The target is a putative ATP-dependent zinc protease domain-containing protein from Neptuniibacter.

Target sequence: MGKERIATGWQEWALLPELGLPPLQTKIDSGRQTSTLHAFMTEEFERDEQVYVRFCIHPKQNDHSDAIMCEAPILGKYEGTNKHGDPDNDYLIRTTIQMGQQQWPVELVITNMDDMTFRLLLGHSAIDGRLIVDPAATFLLGGPDDIIDNSPQKAEK

Starting minibinder sequence: LRRRKAPYIFPTAGAELLMEALMEGIPFDEMERLIEENKGKFSPEELEMMREFLADVREEAENR

Structure prediction before any mutation:
Amino acid sequence: MGKERIATGWQEWALLPELGLPPLQTKIDSGRQTSTLHAFMTEEFERDEQVYVRFCIHPKQNDHSDAIMCEAPILGKYEGTNKHGDPDNDYLIRTTIQMGQQQWPVELVITNMDDMTFRLLLGHSAIDGRLIVDPAATFLLGGPDDIIDNSPQKAEK
Amino acid sequence: LRRRKAPYIFPTAGAELLMEALMEGIPFDEMERLIEENKGKFSPEELEMMREFLADVREEAENR
Repeated sequence: MGKERIATGWQEWALLPELGLPPLQTKIDSGRQTSTLHAFMTEEFERDEQVYVRFCIHPKQNDHSDAIMCEAPILGKYEGTNKHGDPDNDYLIRTTIQMGQQQWPVELVITNMDDMTFRLLLGHSAIDGRLIVDPAATFLLGGPDDIIDNSPQKAEK
Repeated sequence: LRRRKAPYIFPTAGAELLMEALMEGIPFDEMERLIEENKGKFSPEELEMMREFLADVREEAENR
């Protein structure tokens, strides 16, 4: 059973609570299938016979002075190369996203991207049955402090 | 790392230093020296975070 769909603008604040990241400005991009989280460095490692990705995120849009280090177990890996010919893999993870007061599971491709305006882009798999997007609006769900509400029964305005 | 609930927050140069060293497989004692050699580039709080991250990674690798 799907939840009632959320009206959004083409960008909103989102949380990834299991990754411990601050709220991220998030582009809602119905023109792509998969959701992506844009890191600037990734490293694959093993822990207890399970494969993880360690990755670095610039938490602020258009500000590369700070980095946050995250870890997650991977569902899969997509091998590739960067513009210099070095190995540059993408990693698939499953995690929880929060928008407004609702949370649901999503799959994200962790990809090593430079010069992206947004860290988090949501594609079809995260949108379908969940969001209705108004391309002329932004931040219908409120600001970054509003999303920190961790109780569905404290529904906002 | 699982024992730490909050994420590790670094200046980008610190994250790059540590991640490049991990990717190259530099010995942990040498990574500690790299932090010390670069200490003038970071605040005491940033250095503490970088050293804590390295200690946690080292513990995981050695207790595997």

Binding was never measured; every structure and outcome here is a computed prediction.

## Round 1

In the starting binder, the current lead, Thr12 rests against target Phe40 and His58 and hydrogen-bonds to the target backbone at His64 and Ser65. What consequence does aspartate in place of Thr12 have for binding?

Predicted binding becomes far weaker, so the change is dropped. Aspartate hydrogen-bonds to target His58 and keeps the backbone pairing with Ser65, but loses threonine's packing and other bonds. The site probably needs threonine's combination of methyl and hydroxyl.

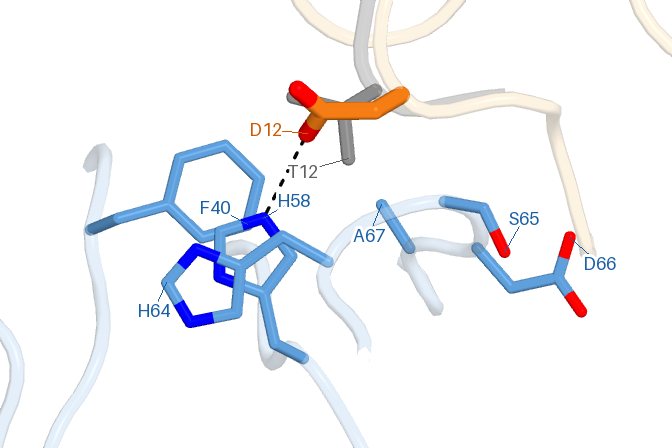
Aspartate (orange) in place of binder Thr12 (gray), with target Phe40, His58 and Ser65 in blue. The close-ups each come from a single predicted structure, whose polar contacts are dashed; some don't hold up in repeat predictions, and the text doesn't count them.

## Round 2

Binder Glu16 touches target Met41, and binder Phe53 touches target Arg54 and Met69. Would tryptophan in place of Glu16, with leucine in place of Phe53, tighten or loosen the grip?

The pair is predicted to loosen it greatly and is discarded. No reliable bound arrangement emerges, so neither change can be singled out.

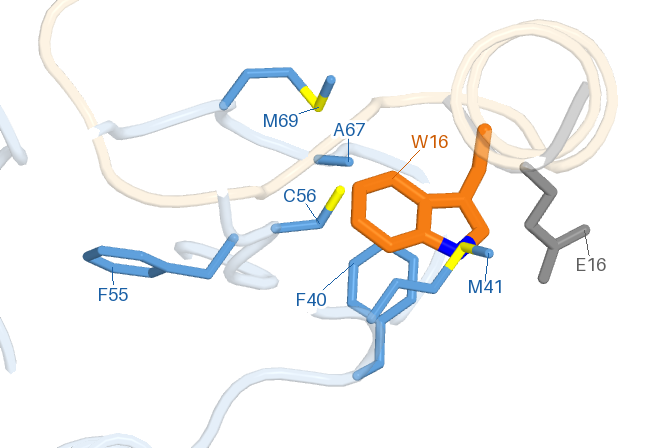
Tryptophan in place of binder Glu16, overlaid on the earlier pose beside target Phe40 and Met41.

## Round 3

Binder Pro7 meets target Ile68, while binder Met19 nestles among target Met41, Thr42, Arg54, Cys56 and Met69. How would binding shift with alanine in place of Pro7 and tyrosine in place of Met19?

It is expected to weaken sharply, and the lead stands. The binder's placement becomes uncertain. Perhaps a rigid ring cannot fit where flexible methionine does, though the changes are not separated here.

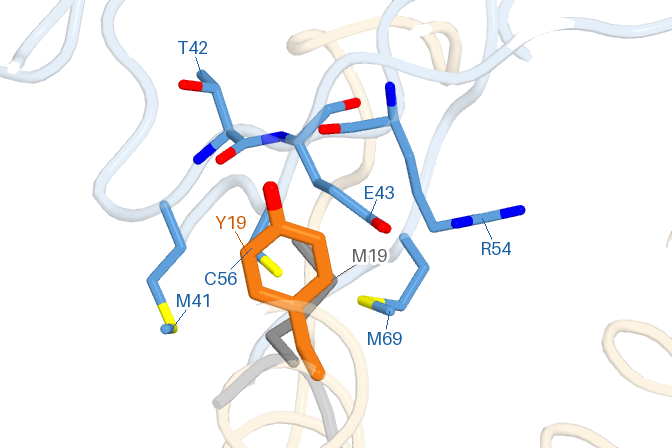
Tyrosine in place of binder Met19, overlaid on the earlier pose among target Met41, Arg54 and Met69.

## Round 4

Binder Pro7 lies against target Ile68, and binder Pro11 grazes target Ser65 and Asp66. Could you say whether alanine in place of Pro7, with aspartate in place of Pro11, is favorable for binding?

The pair is predicted to be about neutral and is not kept. Ala7 touches target Gly20, while like charges approach: binder Asp11 nears target Asp66, and binder Arg4 nears target Arg47. Alanine's apparent harmlessness points toward tyrosine as the trouble in round 3.

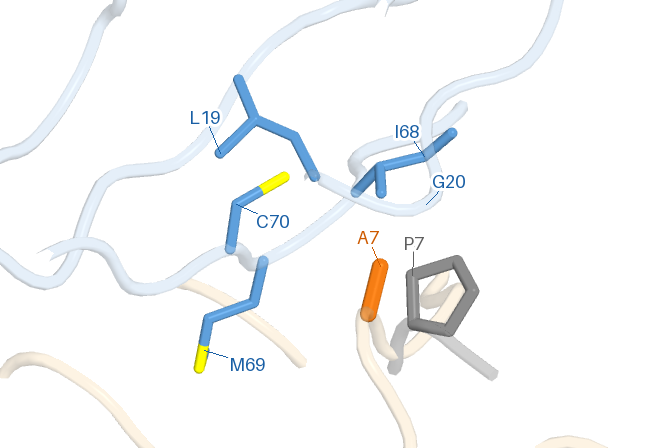
Alanine in place of binder Pro7, near target Gly20 and Ile68.

## Round 5

Binder Tyr8 leans on target Met69 and pairs with its backbone; binder Val57 brushes target Arg54. Does serine in place of Tyr8, with tryptophan in place of Val57, raise, lower or preserve binding?

The pair lowers predicted binding and is dropped. Trp57 packs against target Arg54, but Ser8 loses both links to target Met69. That loss plausibly outweighs the gain, although either change could contribute.

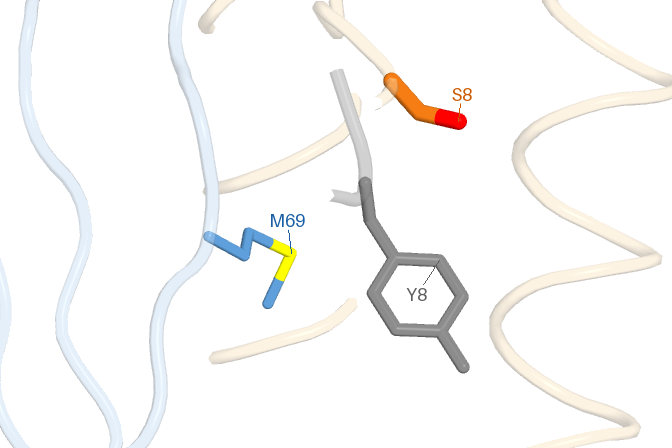
Serine in place of binder Tyr8, beside target Met69.

## Round 6

Thr12, in the binder's first helix, contacts target Phe40, His58, His64 and Ser65. Would phenylalanine in place of Thr12 compromise the hold?

Yes, the modelled hold suffers severely, and threonine stays. No convincing complex is found. As with aspartate, the likely lesson is that this site suits a small, neutral hydrogen-bond donor.

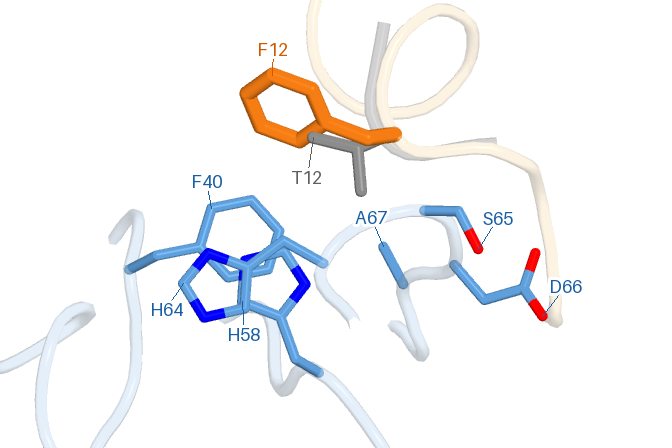
Phenylalanine in place of binder Thr12, near target Phe40, His58 and His64.

## Round 7

Binder Ala15 only skims target Phe40, Met41, Cys56, Ala67 and Met69. What does leucine in place of Ala15 do to binding?

Predicted binding is essentially unchanged, so alanine remains. Leucine reaches target Cys56, Ala67, Ile68 and Met69, but binder Phe10, Glu16 and Met19 each lose some packing. The gains and losses seem to cancel.

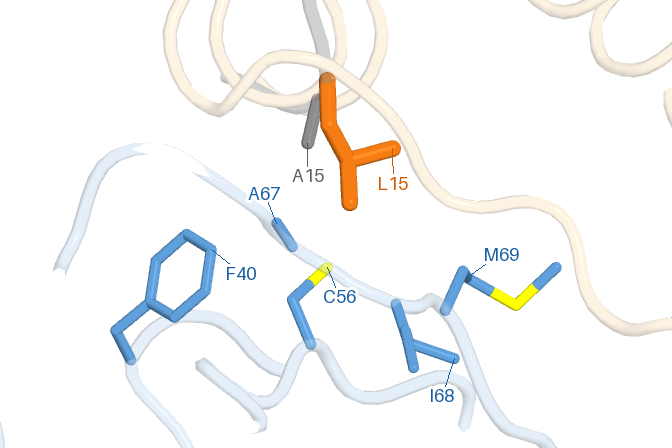
Leucine in place of binder Ala15, among target Cys56, Ala67 and Met69.

## Round 8

Pro7, in a binder loop, touches target Ile68. Would phenylalanine in place of Pro7 tighten or loosen the grip?

It loosens the predicted grip and is set aside. The ring adds contact with target Pro22, but binder Met19 leaves target Cys56, and binder Arg64 nears the like-charged target Arg47. Bulk here may nudge the whole binder.

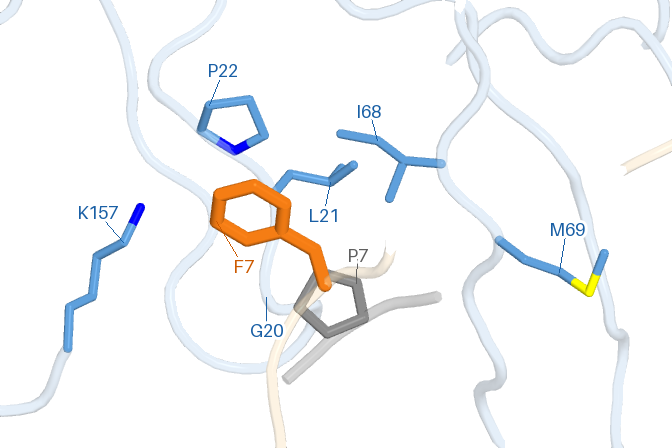
Phenylalanine in place of binder Pro7, near target Pro22 and Ile68.

## Round 9

Ile9, on the binder's strand, rests on target Ile68. How would binding shift with leucine in place of Ile9?

It is predicted to strengthen, and this variant becomes the current lead. Leu9 touches target Asp66 as well as Ile68, and binder Thr12 gains hydrogen bonds to target His58 and the Asp66 backbone. Branching farther from the backbone may let the strand settle better.

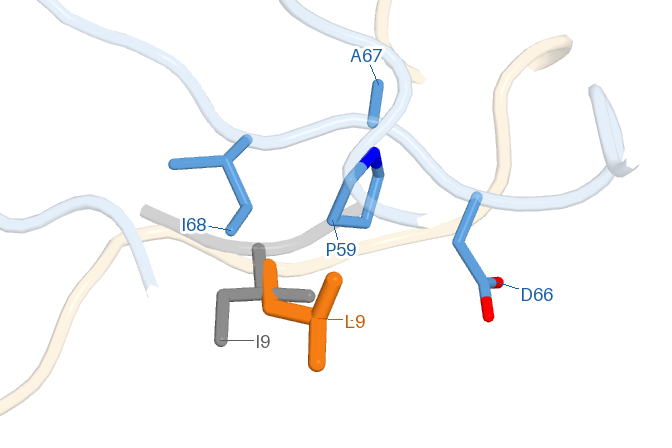
Leucine in place of binder Ile9, beside target Asp66 and Ile68.

## Round 10

Binder Met19 fills the patch around target Met41 and Cys56, and shares target Arg54 and Met69 with binder Phe53. Is arginine in place of Met19, with methionine in place of Phe53, favorable for binding?

No, the prediction is strongly unfavorable, and the lead stands. The binder finds no dependable position. Burying a positive charge beside target Arg54 is a plausible cause, though losing the ring may also matter.

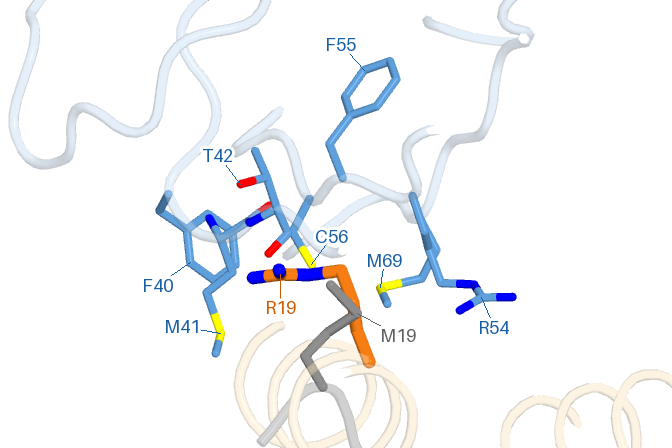
Arginine in place of binder Met19, overlaid on the earlier pose among target Met41, Arg54 and Cys56.

## Round 11

Binder Leu22 and Phe53 both touch target Arg54, and Phe53 also meets target Met69. Does phenylalanine in place of Leu22, with glutamate in place of Phe53, raise, lower or preserve binding?

Computed binding falls steeply, and both are discarded. The complex is too uncertain to read contacts from. Glutamate may suit the greasy target Met69 poorly, or the new ring may crowd its neighbors.

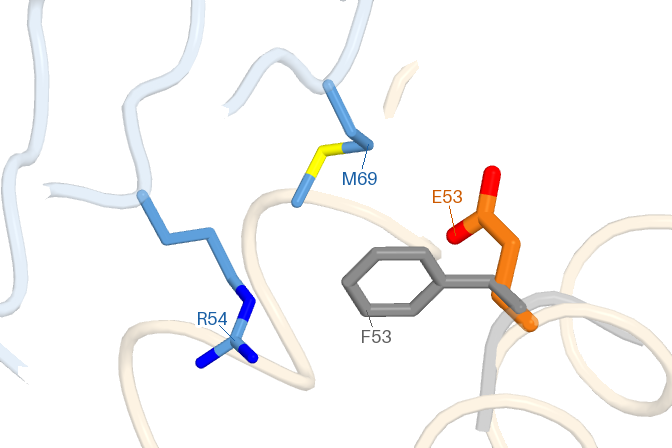
Glutamate in place of binder Phe53, overlaid on the earlier pose beside target Arg54 and Met69.

## Round 12

Binder Phe10 pairs its backbone with target Ala67 and touches target Met69. Would tryptophan in place of Phe10 compromise the hold?

Yes, the predicted hold weakens, so it is dropped. Trp10 keeps those contacts and adds packing against target Ala67, but binder Tyr8 loses both links to target Met69. The larger ring probably displaces the adjoining loop.

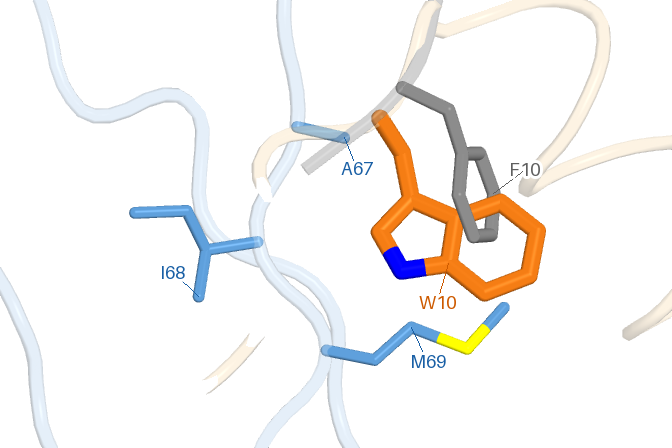
Tryptophan in place of binder Phe10, beside target Ala67 and Met69.

## Round 13

Binder Met23 lies against target Glu43. What consequence does phenylalanine in place of Met23 have for binding?

Modelled binding becomes much weaker, and methionine stays. The ring still touches target Glu43, while binder Thr12 loses its hydrogen bond to target His58. The contacts do not explain so large a drop.

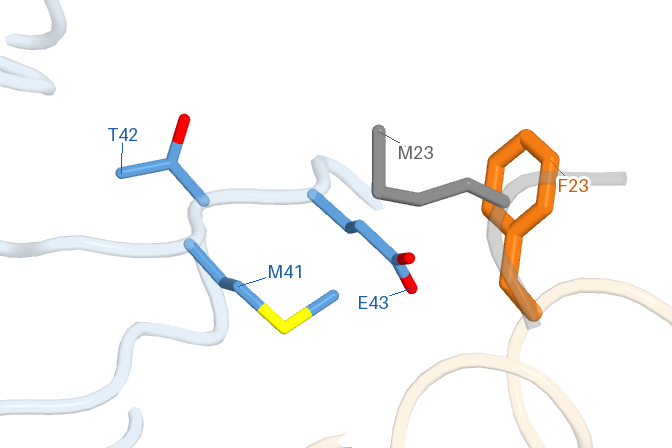
Phenylalanine in place of binder Met23, near target Met41, Thr42 and Glu43.

## Round 14

Binder Leu9 spans target Asp66 and Ile68. Would tyrosine in place of Leu9 tighten or loosen the grip?

It is expected to loosen it, so leucine remains. Tyrosine keeps only target Ile68, and binder Tyr8 and Leu22 lose packing too. This spot seems to reward leucine's shape over sheer size.

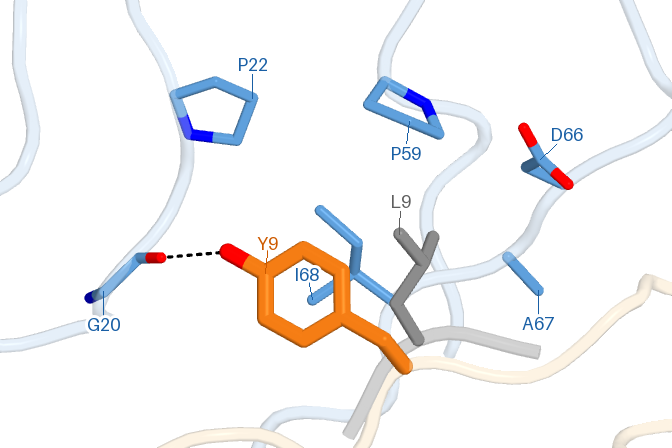
Tyrosine in place of binder Leu9, near target Asp66 and Ile68.

## Round 15

Binder Leu22 presses against target Arg54. How would binding shift with arginine in place of Leu22?

It is predicted to weaken greatly, and the change is dropped. Arg22 forms a salt bridge with target Glu43 but sits near target Arg54, and binder Met23 loses its contact with Glu43. Repulsion and disturbed packing probably outweigh the bridge.

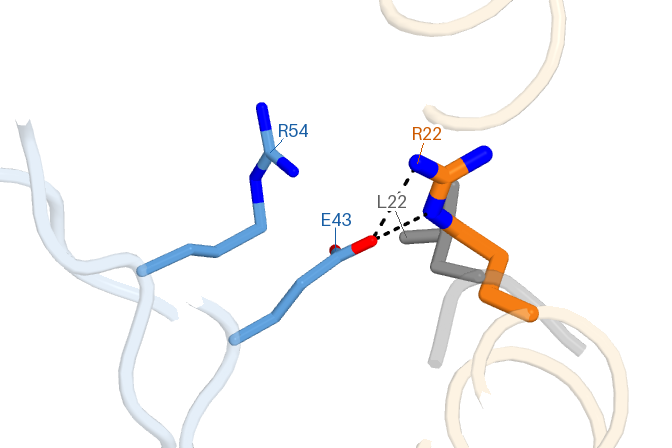
Arginine in place of binder Leu22, beside target Glu43 and Arg54.

## Round 16

Binder Phe10 contacts target Met69 and the Ala67 backbone; binder Ala13 has no lasting target contact. Could you say whether leucine in place of Phe10, with glutamate in place of Ala13, is favorable for binding?

Yes, the prediction is favorable, and both join Leu9 in the current lead. Leu10 keeps the same contacts, Glu13 makes no steady ones, and binder Thr12 loses its hydrogen bond to target His58, which therefore seems dispensable. The contacts do not explain the gain, and neither change can take sole credit.

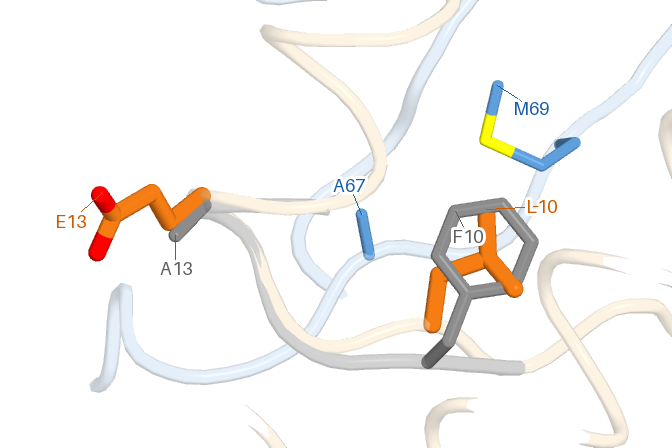
Leucine and glutamate in place of binder Phe10 and Ala13, with target Ala67 and Met69.

## Round 17

Binder Phe53 now touches only target Met69, and binder Arg64 grazes target Arg47 and Asp48. Does isoleucine in place of Phe53, with leucine in place of Arg64, raise, lower or preserve binding?

The pair lowers predicted binding and is not kept. Leu64 makes no steady contact. Ile53 still reaches target Met69, but binder Tyr8 and Ala15 lose it. The ring may help organize this cluster, though its role is not isolated.

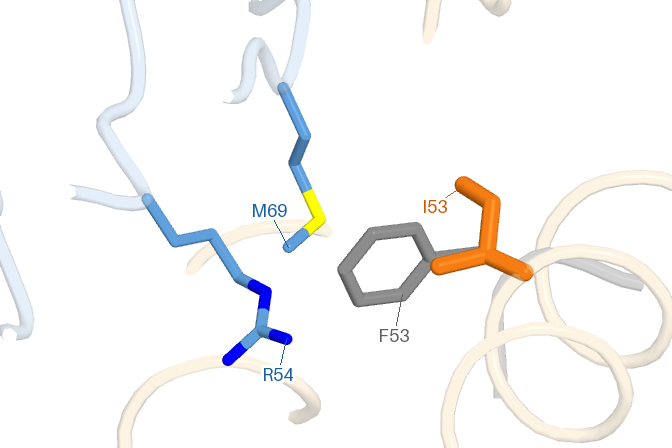
Isoleucine in place of binder Phe53, beside target Arg54 and Met69.

## Round 18

Val57, in the binder's third helix, rests on target Arg54. Would isoleucine in place of Val57 compromise the hold?

Yes, the computed hold is far poorer, and valine stays. The binder cannot be placed reliably. Space may be tight, which would also fit the result with tryptophan in round 5, but no contacts confirm this.

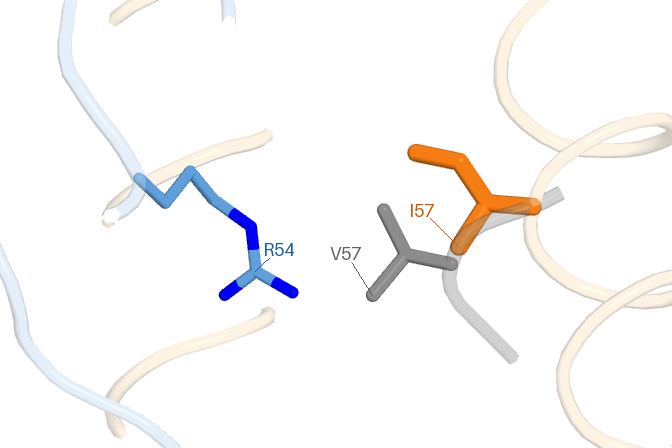
Isoleucine in place of binder Val57, beside target Arg54.

## Round 19

Binder Pro7 now skims target Gly20 and Ile68, and binder Ala15 touches target Met69. What does tyrosine in place of Pro7, with isoleucine in place of Ala15, do to binding?

Predicted binding becomes far weaker, and the lead stands. No trustworthy arrangement emerges. A ring at position 7 also hurts in round 8, and isoleucine may fit position 15 less easily than leucine, so either could contribute.

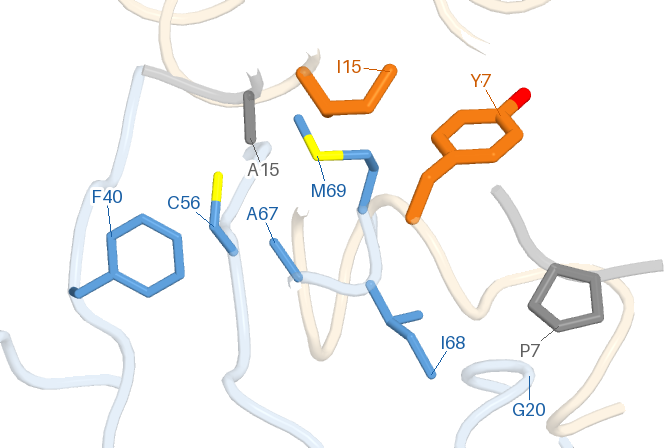
Tyrosine and isoleucine in place of binder Pro7 and Ala15, overlaid on the earlier pose near target Gly20, Ile68 and Met69.

## What the predictions favor

The best design comes from round 16, carries Leu9, Leu10 and Glu13, and is predicted to bind far better than the start.

Final sequence: LRRRKAPYLLPTEGAELLMEALMEGIPFDEMERLIEENKGKFSPEELEMMREFLADVREEAENR

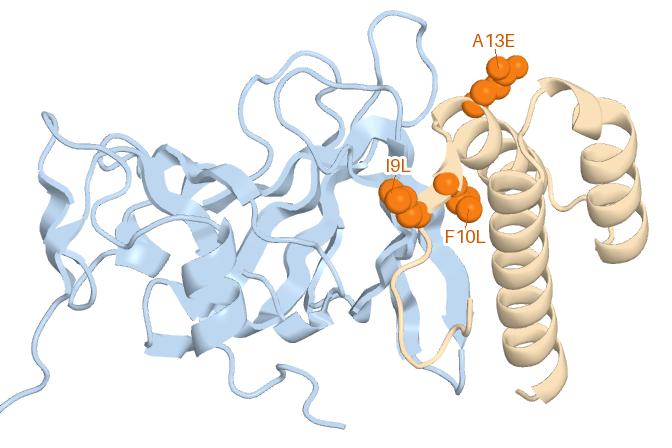
The final complex, with the target pale blue, the binder pale orange and the changed side chains as orange spheres.

The predictions favor a binder that pairs its backbone with target Met69 and Ala67 through positions 8 and 10, keeping tyrosine at 8 and leucine at 9. Leucine at 10 and glutamate at 13 are supported only together. Threonine at 12 anchors the target backbone from His64 to Asp66.

Nonpolar side chains carry most of the rest. Binder Ala15, Met19 and Phe53 gather around target Met69, binder Leu22 and Val57 flank target Arg54, and binder Met23 covers target Glu43. Binder Glu16 rests on target Met41, and binder Glu60 forms a salt bridge with target Arg47.

The predictions disfavor new or larger aromatic rings at binder positions 7, 9, 10, 12 and 23, aspartate at 12, extra bulk at 57, and positive charge beside target Arg54. An added contact seldom pays when it disturbs existing packing.